Engineer: The target is immunity protein 26 of a polymorphic toxin system, from Pseudomonadota: MANVRGRGKVGDVVMIDLGNESFGYGRVLLEPTMAFYDLRSREMVAAREVVKAPVLFTIWVLNKAIKSEKWEVIGNLPLEDHLKAEPKFFKQDMLSKKFFIYDDVKNIPATREDCIGLERASVWEANHVEDRLRDHFDDVPNKWVESMKLPEA

The starting nanobody, numbered sequentially along its chain, is: QVQLQESGGGLVQAGGSLRLSCAASGRIFILNIMGWFRKAPGKEREFVAAISLLEDSTYYADSVKGRFAFSRDNAKNTVYLQMNSLKPEDTAVYYCVAAGVPSGGLSSPSEYHYWGQGTQVTVSS

Structure prediction before any mutation:
Amino acid sequence: MANVRGRGKVGDVVMIDLGNESFGYGRVLLEPTMAFYDLRSREMVAAREVVKAPVLFTIWVLNKAIKSEKWEVIGNLPLEDHLKAEPKFFKQDMLSKKFFIYDDVKNIPATREDCIGLERASVWEANHVEDRLRDHFDDVPNKWVESMKLPEA
Amino acid sequence: QVQLQESGGGLVQAGGSLRLSCAASGRIFILNIMGWFRKAPGKEREFVAAISLLEDSTYYADSVKGRFAFSRDNAKNTVYLQMNSLKPEDTAVYYCVAAGVPSGGLSSPSEYHYWGQGTQVTVSS
Repeated sequence: MANVRGRGKVGDVVMIDLGNESFGYGRVLLEPTMAFYDLRSREMVAAREVVKAPVLFTIWVLNKAIKSEKWEVIGNLPLEDHLKAEPKFFKQDMLSKKFFIYDDVKNIPATREDCIGLERASVWEANHVEDRLRDHFDDVPNKWVESMKLPEA
Repeated sequence: QVQLQESGGGLVQAGGSLRLSCAASGRIFILNIMGWFRKAPGKEREFVAAISLLEDSTYYADSVKGRFAFSRDNAKNTVYLQMNSLKPEDTAVYYCVAAGVPSGGLSSPSEYHYWGQGTQVTVSS
């Protein structure tokens, strides 16, 4: 496997070793954002075929995650239009419990209802992304996703 | 991704004051909280204070409550810890810390992904 230098380039397609002869796939977007595909394979899938799969989730990832020995850049393709826009994320203040939507460098006050369907504004480590992918493909809950869910009202 | 640079440490007599600064640079929009920890010889790292980057609300360890004040200058991406009525037991290396989501608790060092190099505070009796 080739090491990923730095954070990778926008449009990089990443193959992720999930163990047990299983691979997942991601896409490097505008730093620090990555998309991850609803695609598991036993053998490497070519980058141009990977990008045809549905996006499962889009989150922030620590830059050092790209340097993991389990993650390999396998190609680079121009981003499709639907991947060029930064997604919205929600935040909740730990003290006041108030909600905010992070949108285009601003934290905008929001209601809990406004946050439904959004990822929490959280930066993920490589091994936690790997766990999330494995858990999804094994059809079991992921503890990191559960701990970061929008709380019940 | 994010770098933290502390300044303002030094030597001060008991009862005196110091102001610590921490400048954040890089992709700072990923941060939700900044804080301070301290490490004295022979002791574990101790939570000192935290500030929410969403509403500037502050939280303090009981040992510093009423003596330390944490504030932020949004325009400069800098936070300040004003330390008043200093005691010899405040002597430590002070670390600026930051995180995107503190999911465990404010006082746990493992919840902070970014750490400065530290600045020494010495309070003489």

Analyst: The structures and binding effects are all predictions, not measurements, and may be mistaken.

Engineer: What happens with the binder mutations F29W and L54H together?

Analyst: They are expected to reduce affinity greatly. In the parent sequence, F29 in CDR1 rests against target P32, W60 and Y102, while L54 in CDR2 meets target K91, D93, F100 and N107. The candidate has no reliable bound structure. A larger ring at 29 or a more polar side chain at 54 could be responsible.

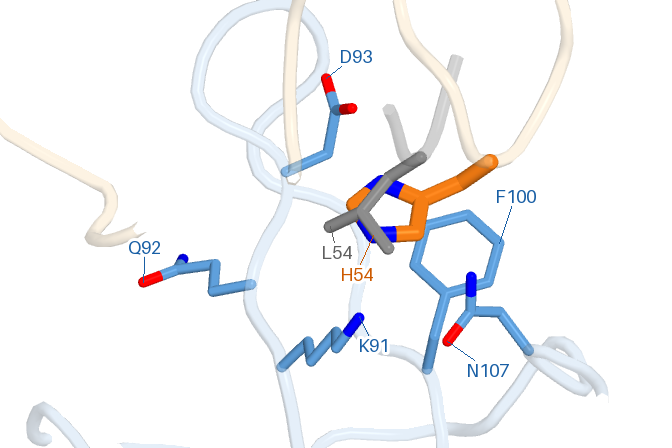
L54H near target K91, D93, F100 and N107, with the old side chain gray, the new one orange and target residues blue. The close-ups each come from a single predicted structure, whose polar contacts are dashed; the discussion ignores those that don't recur across predictions.

Engineer: How about S52H with G100Q?

Analyst: A large drop in affinity is predicted. Binder S52 in CDR2 originally hydrogen-bonds to target D93, and G100 in CDR3 only grazes target A121. The new side chains cannot be placed with confidence. Both replace very small residues, so crowding at either site is plausible.

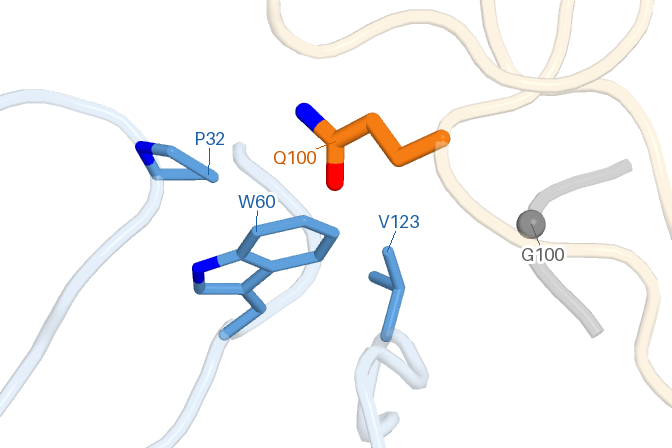
G100Q beside target P32, W60 and V123.

Engineer: What does L54Y do alone?

Analyst: It is expected to reduce affinity. Leucine's packing against target K91, D93, F100 and N107 gives way to an uncertain binding arrangement. An aromatic neighbor does not guarantee room for another ring, and the branched leucine may simply fit better.

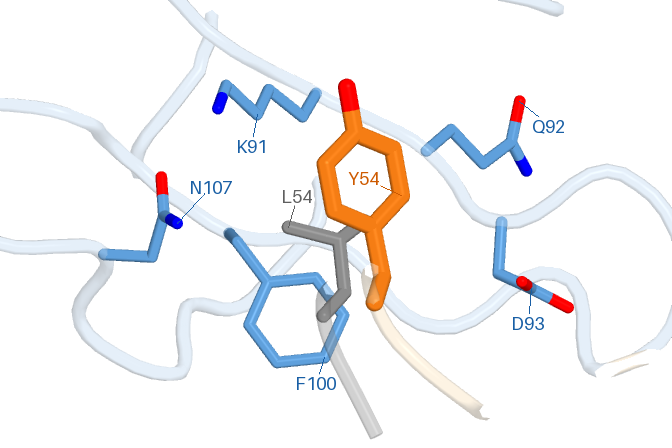
L54Y among target K91, D93, F100 and N107.

Engineer: And S52G?

Analyst: Predicted affinity is essentially unchanged, so the parent sequence stays. Glycine gives up the hydrogen bond to target D93, but the backbone of binder L53 forms one instead. L53 also takes over packing against target K91 and D93 as binder L54 lets go. This local adjustment may compensate for the missing hydroxyl.

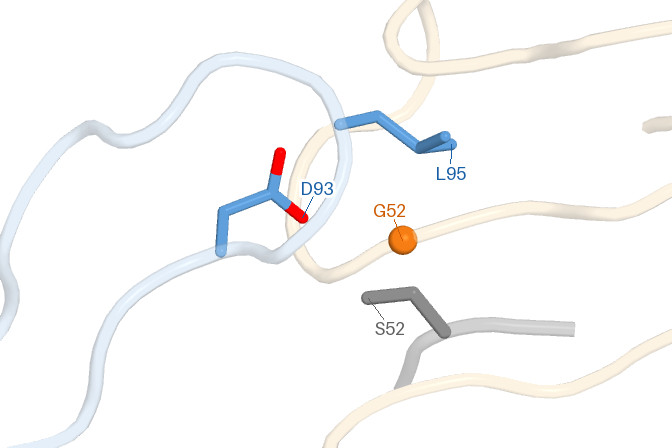
S52G next to target D93 and L95.

Engineer: What about E55Y, also in CDR2?

Analyst: That mutation is expected to reduce affinity sharply. Binder E55 sits near the like-charged target D93, but it forms a salt bridge with target K98, hydrogen-bonds to S96 and leans on F100. No dependable pose emerges for tyrosine. It cannot keep the salt bridge, and its bulk may be hard to accommodate.

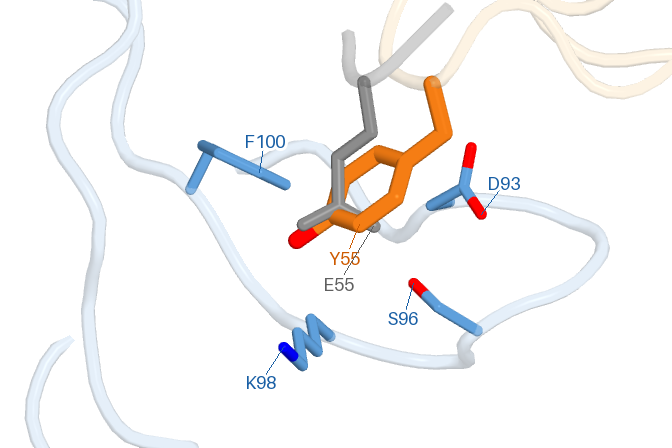
E55Y with target D93, S96, K98 and F100.

Engineer: How does the candidate with F29L and S103D fare?

Analyst: It is expected to enhance affinity, and both mutations enter the parent sequence. Binder L29 keeps the contact with target Y102, leaves P32 and W60, and hydrogen-bonds through its backbone to K91. Nearby, binder I30 picks up target P32, and binder R27 gains a salt bridge with target D104. In CDR3, position 103 goes from no stable contact to brushing target S147 and M148. The smaller leucine may let CDR1 settle better, though neither mutation can be credited alone.

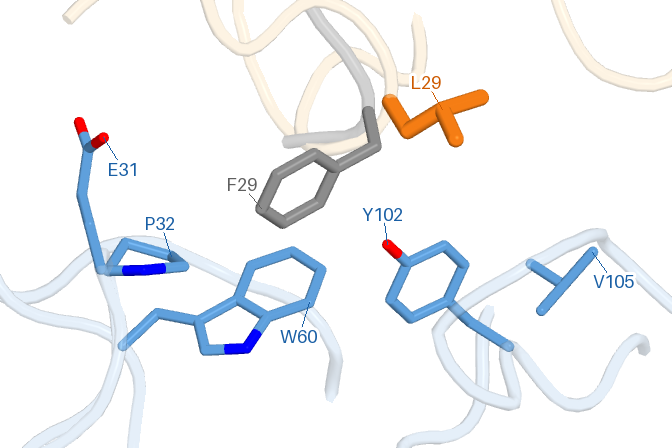
F29L near target P32, W60, Y102 and V105.

Engineer: On that background, what does H113D do?

Analyst: Affinity is predicted to fall. This CDR3 histidine lies against target L62, whereas aspartate finds no lasting partner. Binder Q1 and R27 also lose hydrogen bonds to the target backbone. A short, charged side chain is probably a poor match for that leucine surface.

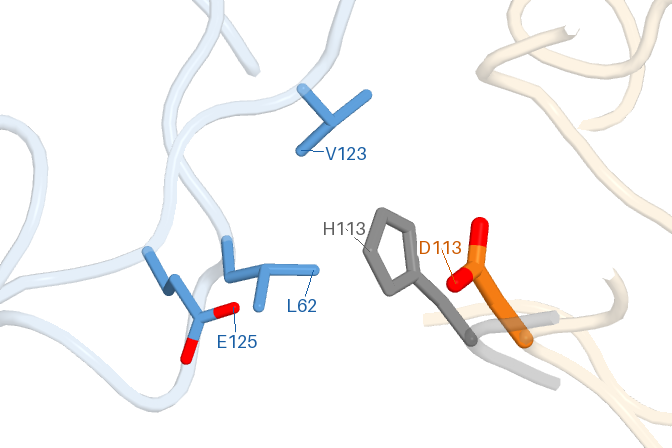
H113D alongside target L62, V123 and E125.

Engineer: Suppose I30L is combined with L54G?

Analyst: The pair is expected to reduce affinity substantially. In the parent sequence, I30 covers target P32 and W60, and L54 occupies the patch around target F100. The candidate's pose is too uncertain to read. Glycine removes a packing side chain and leucine moves a branch point, and either could disturb the fit.

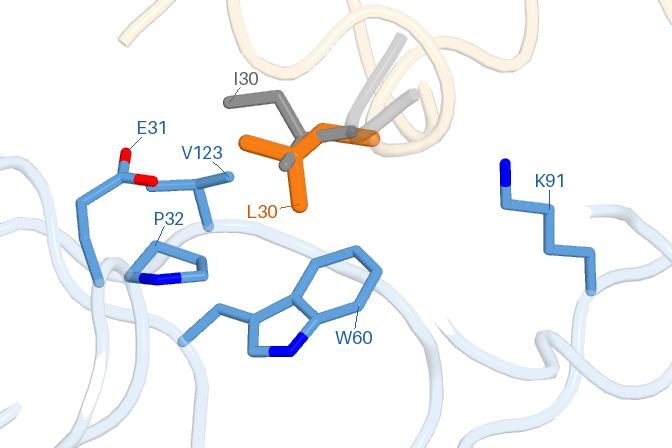
I30L near target P32, W60, K91 and V123.

Engineer: What is the effect of G104P in CDR3?

Analyst: It is expected to enhance affinity greatly, and it joins the parent sequence. Glycine has no consistent target contact, while proline packs against target M94. Binder G100 gains a backbone-to-backbone hydrogen bond with target V123, and binder P102 settles onto target R120 and S122. Proline probably both supplies a nonpolar surface and holds the loop in a useful shape. That appears to outweigh binder N32 losing target K91 and binder Y59 losing target L95.

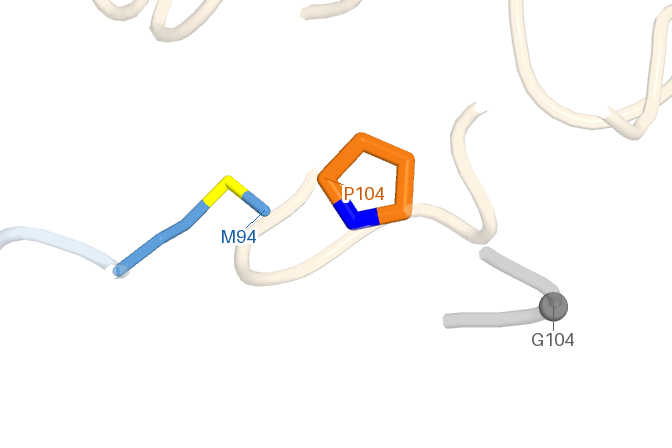
G104P beside target M94, with the old binder superimposed on the new pose.

Engineer: What about I30T together with Y114H?

Analyst: Much weaker binding is predicted. Binder T30 still touches target P32 and W60 but loses V123. In CDR3, Y114 only skims target L62 and V123, and histidine holds no steady contact. A polar threonine may suit the hydrophobic patch poorly, although the two mutations' effects cannot be separated.

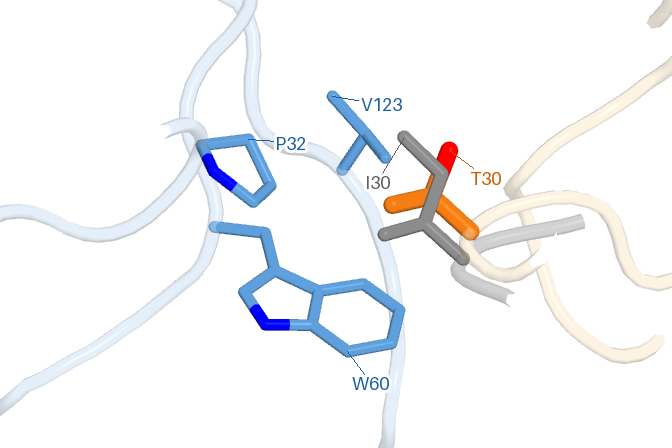
I30T against target P32, W60 and V123.

Engineer: And E55D?

Analyst: This candidate is expected to reduce affinity. Aspartate keeps the hydrogen bond to target S96 but loses the salt bridge to K98 and the packing against D93 and F100. A salt bridge between binder D103 and target R120 also disappears. The shorter acid seems to retain the repulsion from target D93 with less to offset it.

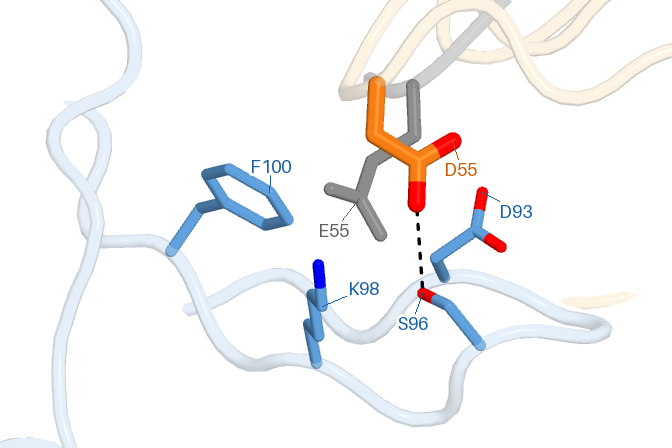
E55D among target D93, S96, K98 and F100.

Engineer: How do R27Y and I30M behave together in CDR1?

Analyst: They bring a large predicted loss of affinity. Binder R27 hydrogen-bonds to target Y102 and the E31 backbone, besides its salt bridge with target D104. Tyrosine lies against target E31 and P32 and hydrogen-bonds to D104, without the charge pairing. Binder M30 meets the same residues as isoleucine, though that does not rule out a poorer fit.

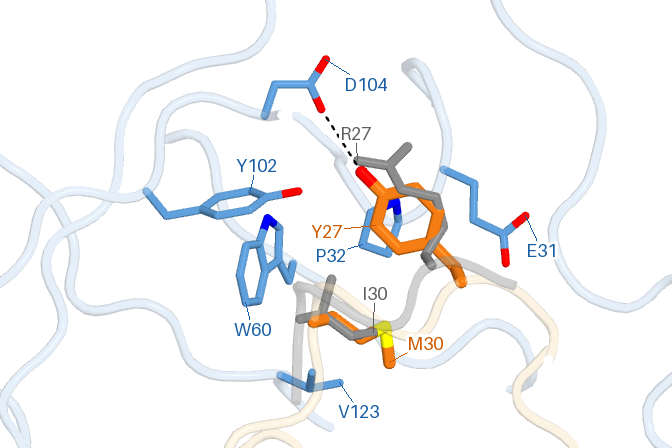
R27Y and I30M with target E31, P32, W60, Y102, D104 and V123.

Engineer: What does R27N do by itself?

Analyst: It is expected to reduce affinity. Asparagine preserves the hydrogen bond to the target E31 backbone but no longer reaches target Y102 or D104. Arginine's length and positive charge apparently suit this acidic region.

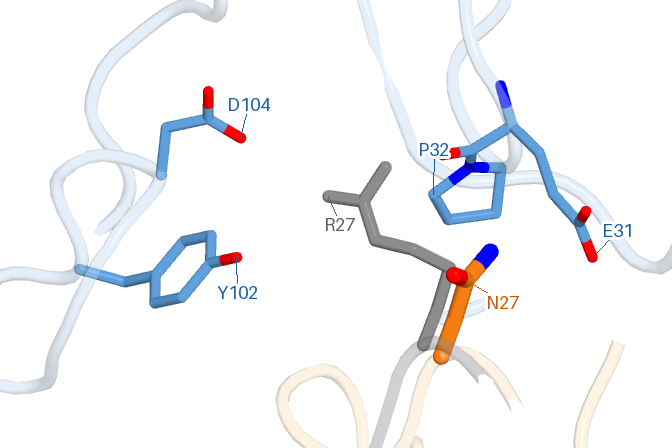
R27N near target E31, P32, Y102 and D104.

Engineer: And S52N?

Analyst: Predicted affinity drops steeply. Serine's hydrogen bond to target D93 is lost, and asparagine makes only glancing contact with D93 and M94. Binder E55 and S57 also lose packing against target D93 and L95, respectively. Since glycine is tolerated in the starting sequence, added bulk is a likelier cause than the missing bond.

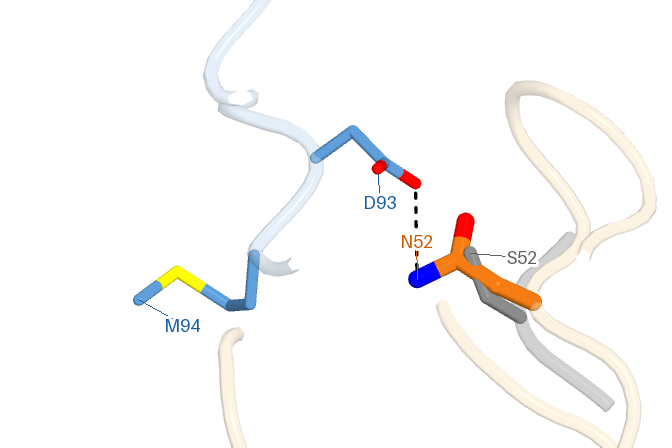
S52N beside target D93 and M94.

Engineer: What comes of E55G with H113Q?

Analyst: Together they are expected to enhance affinity, and both are carried into the parent sequence. Binder G55 gives up glutamate's contacts, including the salt bridge to target K98, but also removes the negative charge beside target D93. Binder Q113 stays against target L62 while losing histidine's hydrogen bond to target E125.

Elsewhere, the binder L31 backbone gains a hydrogen bond to target K91, and binder N32 gains one to the target A121 backbone. Binder R27 loses its salt bridge, and S52 its hydrogen bond. Relieving repulsion without adding bulk may help, but the benefit cannot be assigned to either mutation.

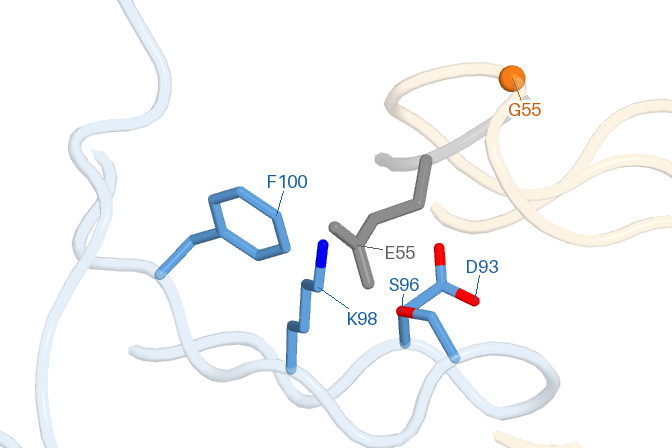
E55G near target D93, S96, K98 and F100.

Engineer: How does I30M fare on its own?

Analyst: Lower affinity is expected. Methionine touches target P32, W60 and V123 just as isoleucine does, so its direct contacts do not explain the result. The hydrogen bonds just gained by binder L31 and N32 vanish, while some CDR2 contacts return. The more rigid isoleucine may position CDR1 better.

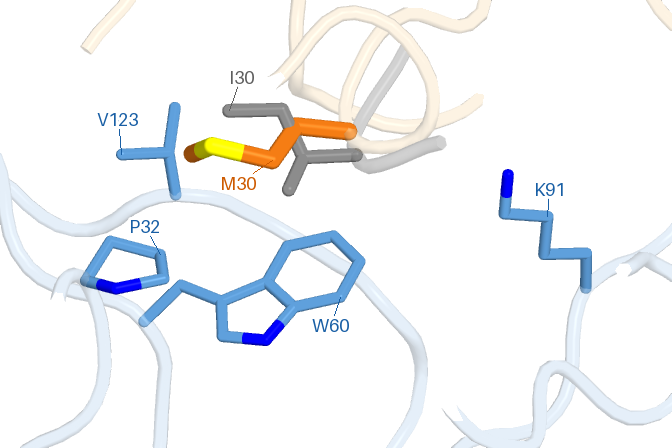
I30M with target P32, W60, K91 and V123.

Engineer: What about G100L plus Q113Y?

Analyst: That candidate is expected to reduce affinity greatly. Binder L100 packs against target P32 and V123 but loses glycine's backbone hydrogen bond to V123. Binder Y113 keeps target L62 and adds hydrogen bonding to N63. The nanobody shifts, and its Q1 loses hold of target V61 and N63. Either larger side chain may be making its new contacts at the expense of the overall fit.

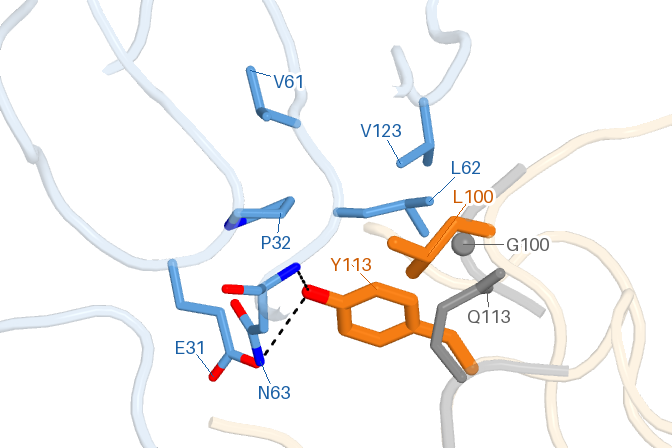
G100L and Q113Y near target P32, L62, N63 and V123, with the old binder superimposed on the new pose.

Engineer: Which sequence comes out best overall?

Analyst: The one carrying F29L, E55G, S103D, G104P and H113Q. It has a confidently modelled interface and is predicted to bind far more strongly than the starting nanobody: QVQLQESGGGLVQAGGSLRLSCAASGRILILNIMGWFRKAPGKEREFVAAISLLGDSTYYADSVKGRFAFSRDNAKNTVYLQMNSLKPEDTAVYYCVAAGVPDPGLSSPSEYQYWGQGTQVTVSS

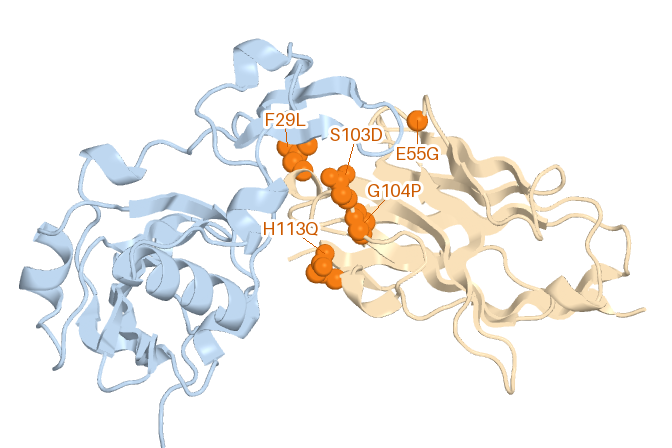
The whole final complex, with the target pale blue, the binder pale orange and side chains that differ from the start as orange spheres.

Engineer: So what does this target want from a binder?

Analyst: In CDR1, the predictions favor a long, positive R27 reaching target E31 and Y102, and a branched, nonpolar I30 on target P32, W60 and V123. Binder L29 lies against target Y102, V105 and K106, and is favored jointly with binder D103, which ends up paired with target R120.

In CDR3, they favor proline at 104 against target M94, the clearest gain from a single mutation. It comes with binder G100 bonding to the target V123 backbone and binder P102 resting on target R120, S122 and M148. Position 113 appears to need an uncharged side chain that covers target L62.

In CDR2, they favor a small residue at 52, leucine at 54 against target F100, and glycine at 55, at least alongside binder Q113. They argue against bulk at binder 52, tyrosine at 54 or 55, aspartate at 55 or 113, shortening R27 and replacing I30. Enlarging binder G100 also looks unfavorable, though that rests only on paired mutations.